# Editing a minibinder against MEMO1

The target was the protein MEMO1 from flowering plants (Mesangiospermae).

Target sequence: KRGLLPSQTRNRATAIESPSFLPSPTTMERVRRASHAGSWYTNNASKLEDELDGWLSAAALTKSPDVRAVIAPHAGYSYSGRCAAYAFGNIDPTNISRVFLLGPSHHYYTPKCALSRATVYSTPIGDLPVDLEVIEELKATGKFEFMDLNVDEAEHSMEMHLPYLSKVFQG

Starting binder: GPKPYGGMFAVAIKANSLENAKMAIKIISQYRDDGDDLIIIALPDRYVREIIEELLKNFRKPRR

Co-folded model of the target and the binder:
């Protein structure tokens, strides 16, 4: 008979529902800084907005809901920003709920693909939240590994697309 | 938790070889839904032809 102490075998923390993970802010919010703003593209939010709006307007493309993939240049905006508008200008954001960004890894060698540890990708004109559930699912496949944020921030190629993405998906 | 931006969440994947890039495309293509996911490719130009072939092979839409 366990009338003496049966209730003590339970973790009291479980009765409150410890967030399986809702932890200190340091663990939940890891920002990948726009570390190439000011060199590969302007860090001035108003100027960046104007450049992107201008390039997209000049491309004058009709957005298509059927576009599911785009291939965009990854050089500095002074060289390729106008050209990138012909990729991003096709995108109709209305029913897109998830965007996969696939870019090179010049500074991190692994037999697997690499994932960012960030929970947010920062740009001068908007901060893009990361789909953490998908990140965990990808990690669980065994084909992906995490890279440190400082290594992630050293890679400019994918970062070049974040301001365009922020502009296209602005509400 | 974070709120979506304009209705979307982002997932960044880094690949250091053509083989890894193709593997990533194969895996992320399993998330496709009608008009729900978008893939943005920023890989080196020398990969472009094979990446396009992999995307087309893995899209759920009928090929024409």
């Amino acid at each position: 008979k366990r009338g003496l102490l049966p209730s003590q075998t339970r973790n009291r923390a479980t009765a409150i529902e410890s967030p399986s993970f809702l932890p200190s802010p340091t663990t939940m919010e890891r920002v990948r800084r726009a570390s190439h703003a000011g060199s590969w593209y302007t860090n001035n939010a108003s100027k960046l907005e104007d450049e992107l709006d201008g390039w997209l307007s000049a491309a004058a493309l009709t957005k298509s809901p059927d576009v599911r993939a785009v291939i965009a240049p990854h050089a500095g905006y002074s060289y390729s920003g106008r050209c990138a508008a012909y990729a991003f200008g096709n995108i109709d954001p209305t029913n897109i709920s998830r965007v996969f960004l696939l870019g090179p890894s010049h500074h991190y060698y692994t037999p697997k693909c690499a994932l960012s540890r960030a929970t947010v990708y920062s740009t001068p004109i908007g901060d893009l939240p990361v789909d953490l559930e998908v990140i965990e699912e990808l990690k669980a496949t065994g084909k992906f590994e995490f890279m440190d944020l400082n290594v992630d921030e050293a890679e400019h190629s994918m970062e070049m697309h974040l301001p365009y993405l922020s502009k296209v998906f602005q509400g | 938790g974070p709120k979506p931006y304009g209705g979307m969440f982002a997932v960044a994947i880094k690949a250091n070889s053509l083989e890894n890039a193709k593997m990533a495309i194969k895996i992320i293509s399993q998330y496709r839904d009608d008009g729900d996911d978008l893939i943005i490719i920023a890989l080196p130009d020398r990969y472009v032809r094979e990446i396009i072939e992999e995307l087309l092979k893995n899209f759920r839409k009928p090929r024409r």

All structures and changes in binding described here came from computation, not from experiment.

## 1. I39L

I39L brought a predicted loss against the starting design, which remained the current lead. In the binder's second strand, Ile39 had made backbone hydrogen bonds with target Arg68 and Val70 and touched Ala69. Leucine kept these and added target Phe100, so the contacts did not explain the loss. Isoleucine, branched at its β-carbon, may simply have suited a strand better.

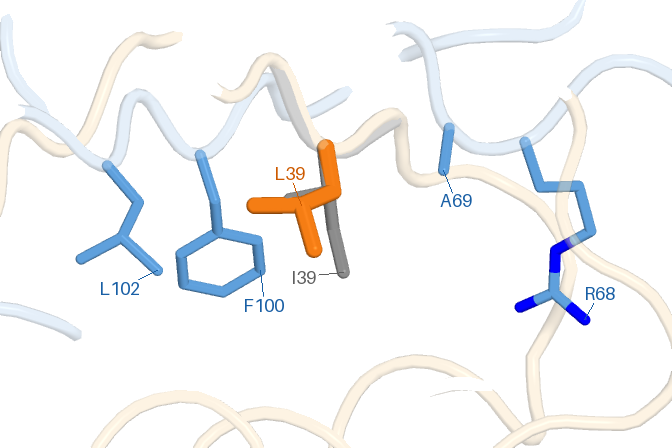
I39L, with the old side chain in gray, the new in orange, and target Arg68, Ala69 and Phe100 in blue. Only one of the repeated predictions is pictured each time, with dashes for its possible hydrogen bonds; the text follows the consensus of the predictions, so the two can differ.

## 2. I13K/L38W

For I13K/L38W, the predicted loss was large. Ile13, in the binder's first strand, had lain against target Leu102, Cys113, Leu138 and Phe144, and Leu38, in its second, against target Val67, Arg68, Ile91, Ile96 and Val99. The candidate could not be placed reliably, leaving its new contacts unknown. A charge in the first greasy site, a bulky ring in the second, or both could have been responsible.

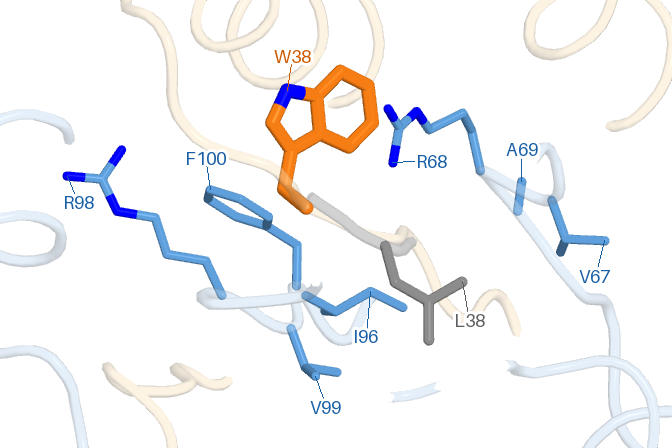
L38W with target Val67, Arg68, Ile96 and Val99.

## 3. A12P/I25T

A12P/I25T left predicted binding about the same and was not kept. In the binder's first strand, proline, which has no amide hydrogen, gave up Ala12's backbone hydrogen bond to target Tyr121. It still touched that residue and Met158, and exchanged Leu101 for Val130. In the binder's first helix, Thr25 only grazed target Leu102, where isoleucine had packed.

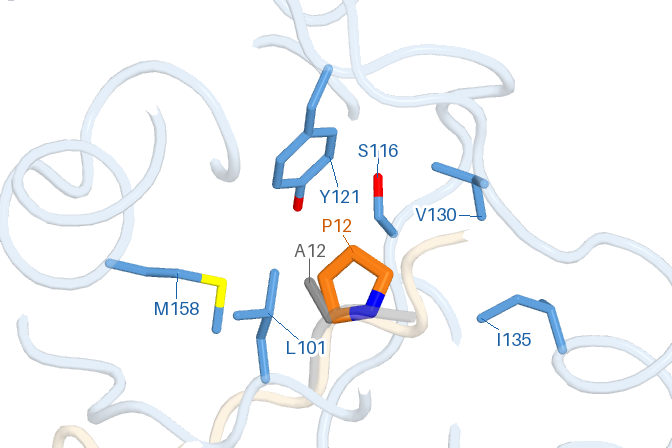
A12P among target Leu101, Tyr121, Val130 and Met158.

## 4. V48M

No appreciable change was predicted for V48M, and the current lead stood. From the binder's second helix, valine and methionine both rested on target Ile71, suggesting that either hydrophobic shape could cover it.

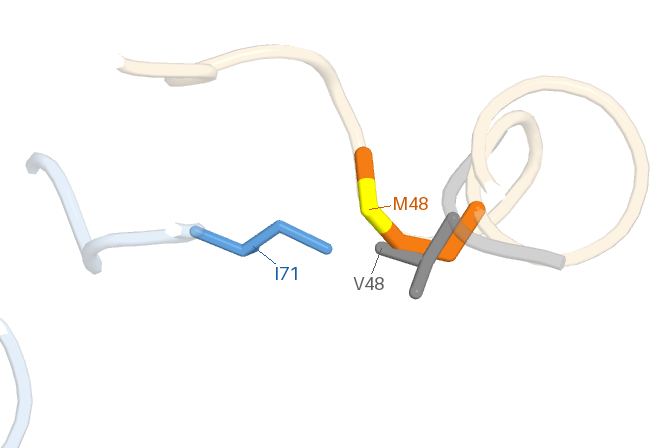
V48M beside target Ile71.

## 5. R32Y

R32Y produced a predicted loss. Arg32, in the binder's first helix, had sat near the like charge of target Arg68. Tyrosine removed that apparent repulsion but found no lasting partner on the target. The contacts offered no clear reason for the result.

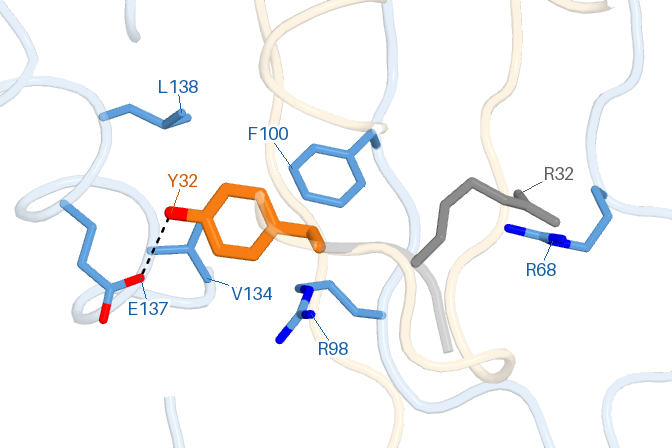
R32Y with target Arg68, Arg98 and Phe100.

## 6. I40Y/L43M

A predicted loss followed I40Y/L43M. Binder Ile40 had pointed from the second strand into a largely hydrophobic pocket including target Val70, Phe88, Val99 and Leu101. Tyrosine lost this packing, and its backbone partners switched from target Phe100 and Leu102 to Arg68 and Val70.

In the following loop, binder Leu43 had covered target Leu102 through Pro104, whereas methionine met His74 and His161 and paired with Leu102's backbone. The strand appeared to have slipped by one residue, perhaps because the pocket could not hold tyrosine, although neither edit was tested alone.

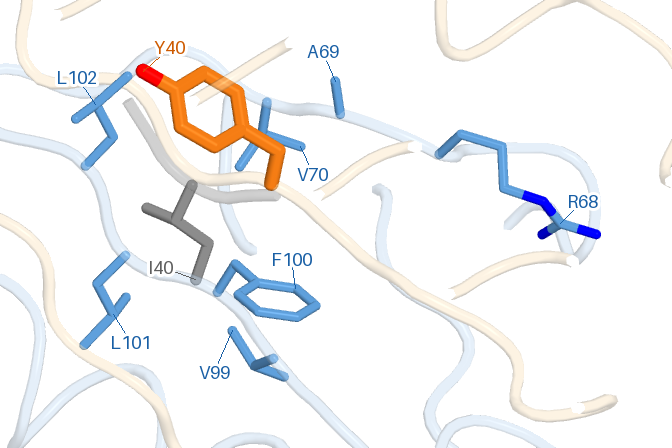
I40Y with target Arg68, Val70, Phe100 and Leu102.

## 7. D33Q/D37E

D33Q/D37E was roughly neutral in prediction and was set aside. Binder loop position 33 hardly reached the target in either form. In the second strand, Glu37 traded aspartate's salt bridge with target Arg98 for packing against Phe100, so that bridge seemed replaceable.

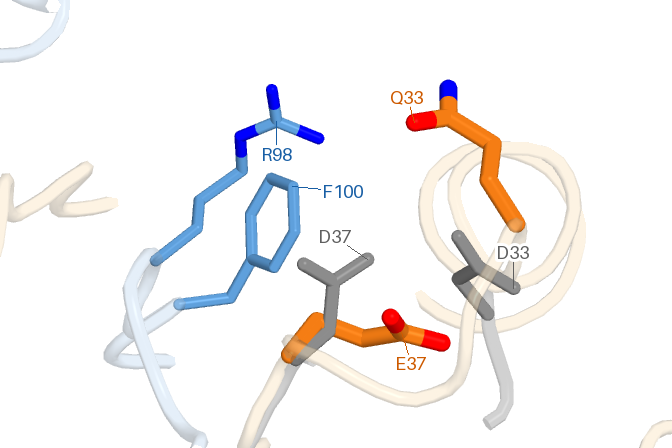
D37E and D33Q with target Arg98 and Phe100.

## 8. K14E/I28M

K14E/I28M ended in a predicted loss. Lys14, in the binder's first strand, had formed a salt bridge with target Asp152. Glutamate instead put a negative charge near both Asp152 and Glu155. In the binder's first helix, Met28 kept isoleucine's contact with target Phe100 and added Leu102. Charge repulsion was a plausible cause, though the pair did not isolate it.

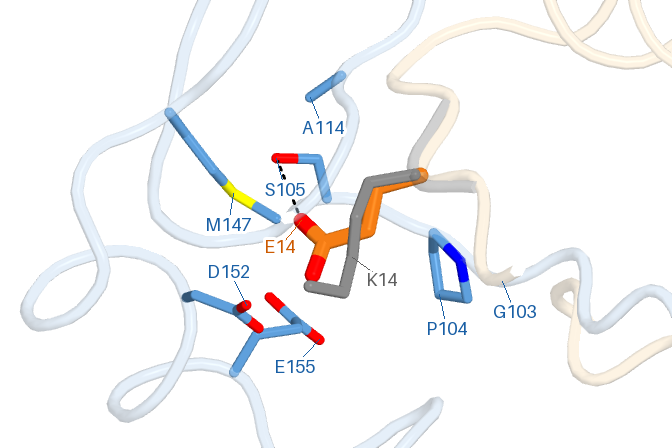
K14E near target Ser105, Met147, Asp152 and Glu155.

## 9. G7L/I39M

The prediction for G7L/I39M was a loss. At binder loop position 7, leucine, like glycine, merely brushed target Ile96 and Ser97. Binder Met39 preserved the strand's backbone bonds but no longer touched target Ala69, and binder Tyr5 lost its hold on target Gly126 and some of its ties to Ser166. Either edit could have contributed.

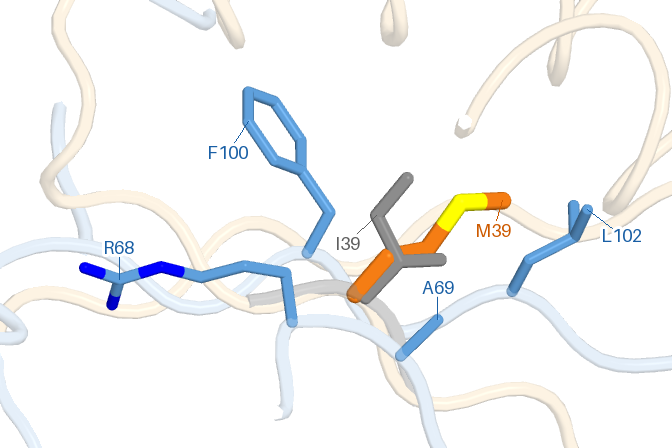
I39M with target Arg68, Ala69 and Phe100.

## 10. L38I

L38I brought a predicted gain, and this candidate became the current lead. Isoleucine touched the same target residues as leucine (Val67, Arg68, Ile91, Ile96 and Val99) and kept the backbone pairing with Arg98 and Phe100. Nearby, binder Asp37 gained a salt bridge with target Arg68, and binder Arg32 a hydrogen bond to that residue's backbone. The β-branched side chain may have steadied the second strand while still fitting the pocket.

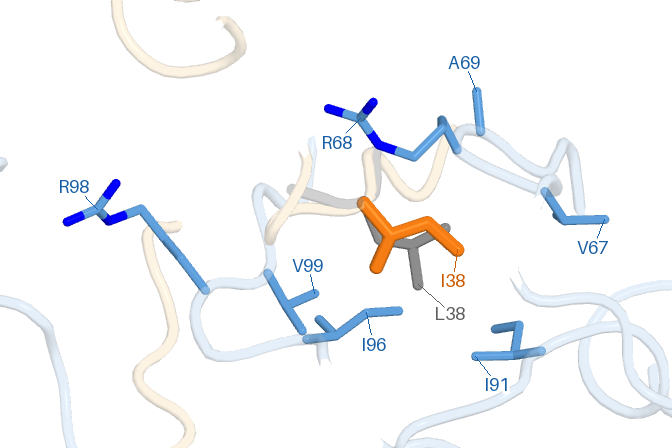
L38I among target Val67, Arg68, Ile91, Ile96 and Val99.

## 11. Y31W/A42Q

Added to the L38I design, Y31W/A42Q gave a predicted loss. In the binder's first helix, Trp31 extended its packing to target Glu137 and Leu138 but lacked tyrosine's hydrogen bond to Glu137. Binder loop residue Gln42 reached target Ser157 and His161 but lost alanine's backbone bond to His74. The extra packing may not have repaid the missing hydrogen bonds.

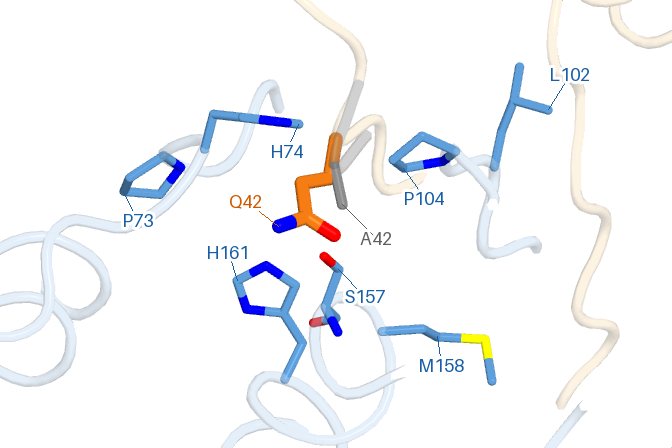
A42Q with target His74, Leu102, Ser157 and His161.

## 12. V11L/I39T

A large predicted loss came with V11L/I39T. In the binder's first strand, Leu11 stayed against target Phe100 and Val134 while exchanging Arg98 for Ile135. Binder Thr39 retained isoleucine's backbone bonds and its contact with target Phe100. Such modest shifts hardly explained the size of the loss. Removing β-branching at position 11, placing a hydroxyl in hydrophobic surroundings at 39, or both may have mattered.

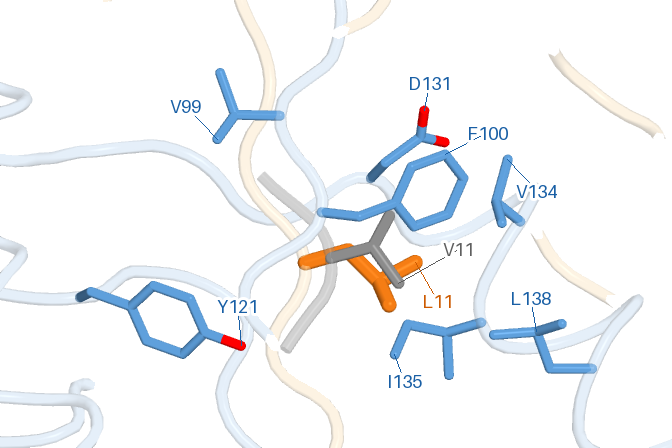
V11L beside target Phe100, Val134 and Ile135.

## 13. P4G/V48D

P4G/V48D led to a predicted loss. Binder loop position 4 only skimmed the target before and after, while Asp48 lost the contact with target Ile71 that valine and methionine had both made. A carboxylate probably suited that hydrophobic spot poorly, though a more flexible loop could also have contributed.

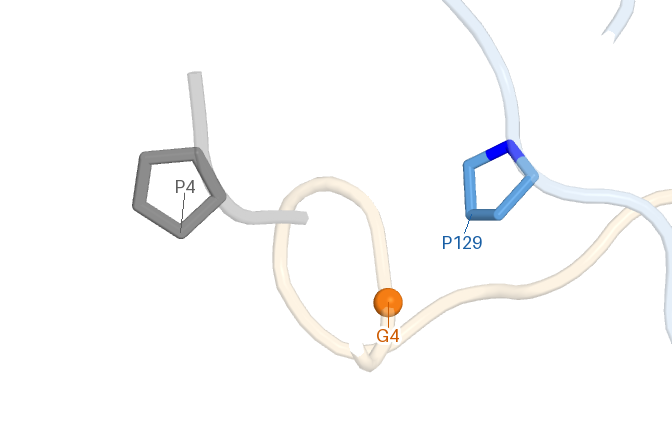
P4G near target Pro129, with the old binder laid onto the new pose.

## 14. A10L/K61P

The prediction for A10L/K61P was a gain, and both edits joined L38I in the current lead. In the binder's first strand, Ala10 had packed only against target Tyr121. Leucine also reached Val99 and Leu128, keeping the backbone bonds to Pro129 and Asp131. Binder loop position 61 made no persistent target contact as lysine or proline. Fuller occupation of a hydrophobic hollow was the likelier explanation, but an indirect effect of proline could not be excluded.

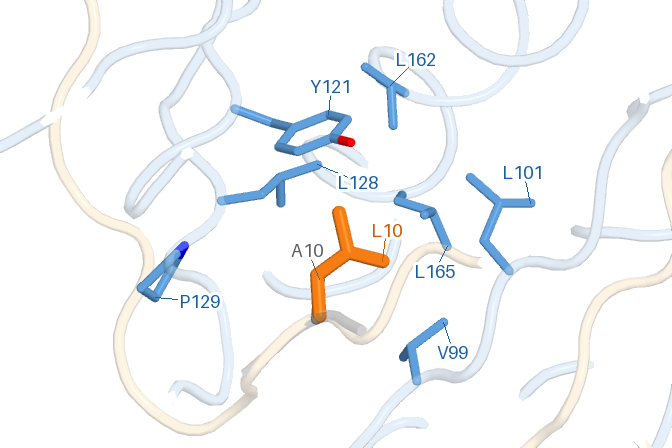
A10L among target Val99, Tyr121, Leu128 and Pro129.

## 15. D36P

D36P registered a predicted loss against the updated lead. Binder Asp36, in the loop before the second strand, had paired its backbone with target Ser97 and Arg98 and also hydrogen-bonded to Ser97 through its side chain. Proline touched target Asn95 but retained only the backbone link to Ser97. Its lack of an amide hydrogen and a polar side chain probably accounted for the result.

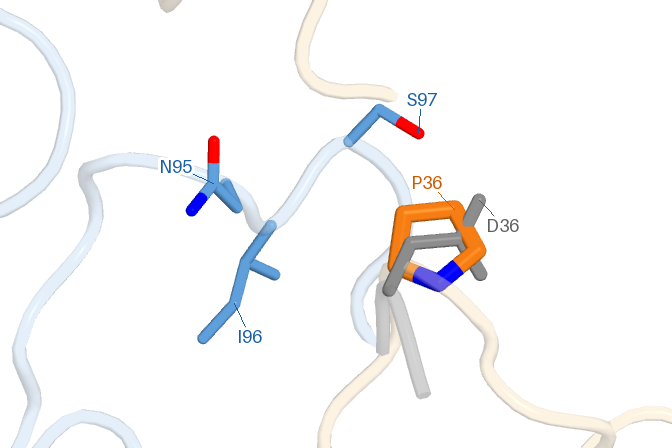
D36P beside target Asn95, Ile96 and Ser97.

## 16. K3P

With K3P, predicted binding was essentially unchanged, and the edit was dropped. Neither residue engaged the target steadily from this loop near the binder's N-terminus, which may explain the tolerance for proline.

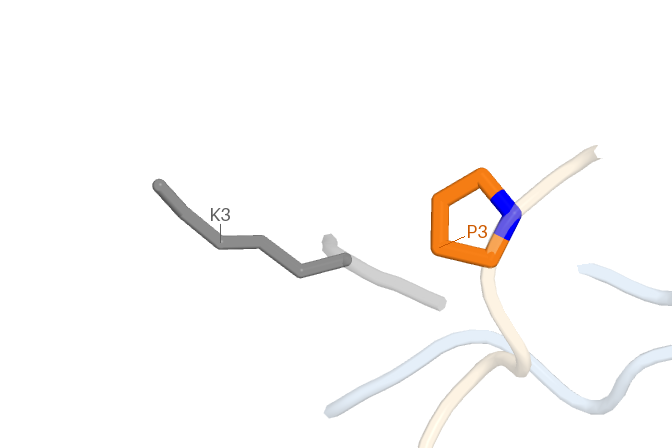
K3P, with the old binder laid onto the new pose and no target residue close enough to draw.

## 17. K14Q/D36P

K14Q/D36P resulted in a predicted loss. Binder Gln14 hydrogen-bonded to target Ser105 but gave up lysine's salt bridge with Asp152 and hydrogen bond to Tyr121. Binder Pro36 again lost the backbone pairing with target Arg98. Because D36P had been unfavorable alone, the cost of replacing lysine remained uncertain.

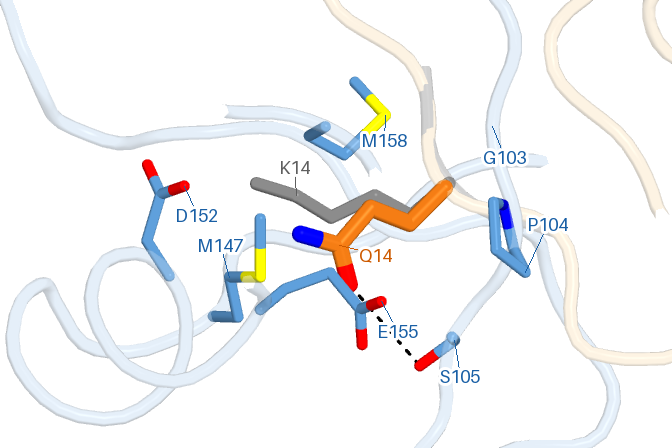
K14Q with target Ser105, Met147, Asp152 and Glu155.

## 18. R63K

R63K made little predicted difference and was not adopted. It preserved a positive charge in the binder's C-terminal tail, where neither side chain had a stable target partner.

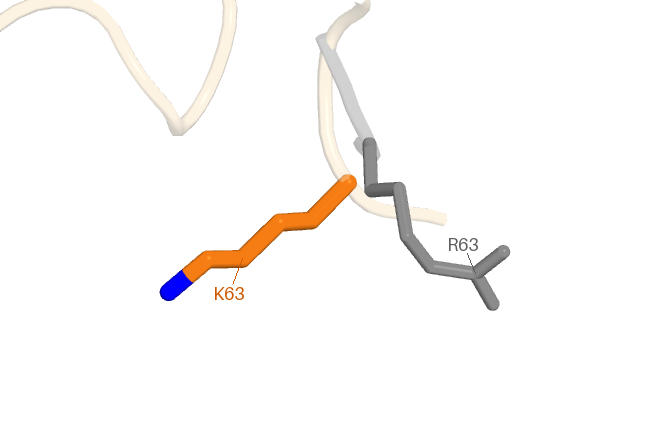
R63K, with no target residue near enough to be shown.

## 19. F9A/N20Q

F9A/N20Q came out about level with the current lead in prediction and did not replace it. In the binder's first strand, Ala9 kept the backbone bonds to target Ser97 and Val99 but lost the ring's packing against Pro129 and Val130. In the binder's first helix, Gln20 added hydrogen bonds to the backbones of target Thr110 and Pro111. The effects may have cancelled, or both may have been small.

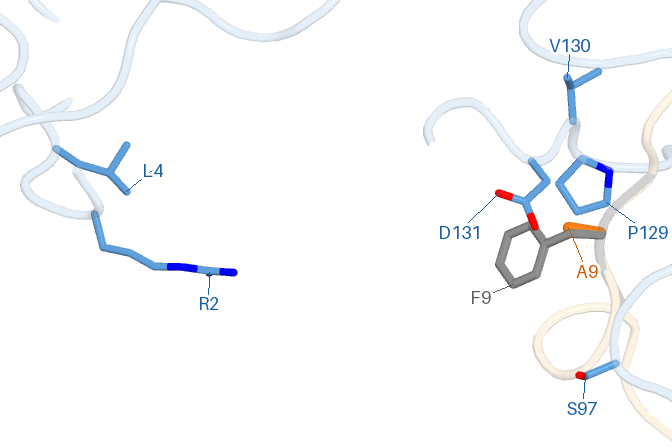
F9A with target Ser97, Pro129, Val130 and Asp131.

## What the target wanted from a binder

The best design carried A10L/L38I/K61P and showed a predicted gain over the start, with a confidently modelled interface.

Final binder: GPKPYGGMFLVAIKANSLENAKMAIKIISQYRDDGDDIIIIALPDRYVREIIEELLKNFRPPRR

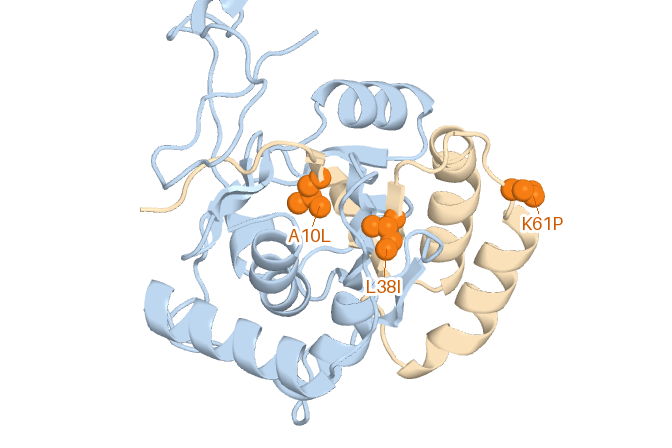
The final complex, with the target in pale blue, the binder in pale orange, and the side chains changed by A10L/L38I/K61P as orange spheres.

The predictions favored a binder whose two strands paired backbone to backbone with the target, chiefly along target Arg68 to Ala72 and Ser97 to Ser105. Hydrophobic, β-branched side chains suited binder positions 38 and 39, where single edits put isoleucine ahead of leucine. Paired edits suggested the same kind of residue at binder positions 11, 13 and 40, and leucine in place of alanine at 10.

Around this core, the predictions favored keeping the binder's Arg32 and hydrogen-bonding Asp36. With less certainty, they favored Lys14 opposite target Asp152, a hydrophobic residue at 48 against target Ile71, and the binder's Tyr31 and small Ala42.

Edits to avoid on this evidence were proline at binder position 36 and, judging only from pairs, large aromatics at 38 or 40, charge at 13 or 48, an acid at 14, and a polar residue at 39. The edits tried at positions 3 and 63, near the binder's ends, made little predicted difference.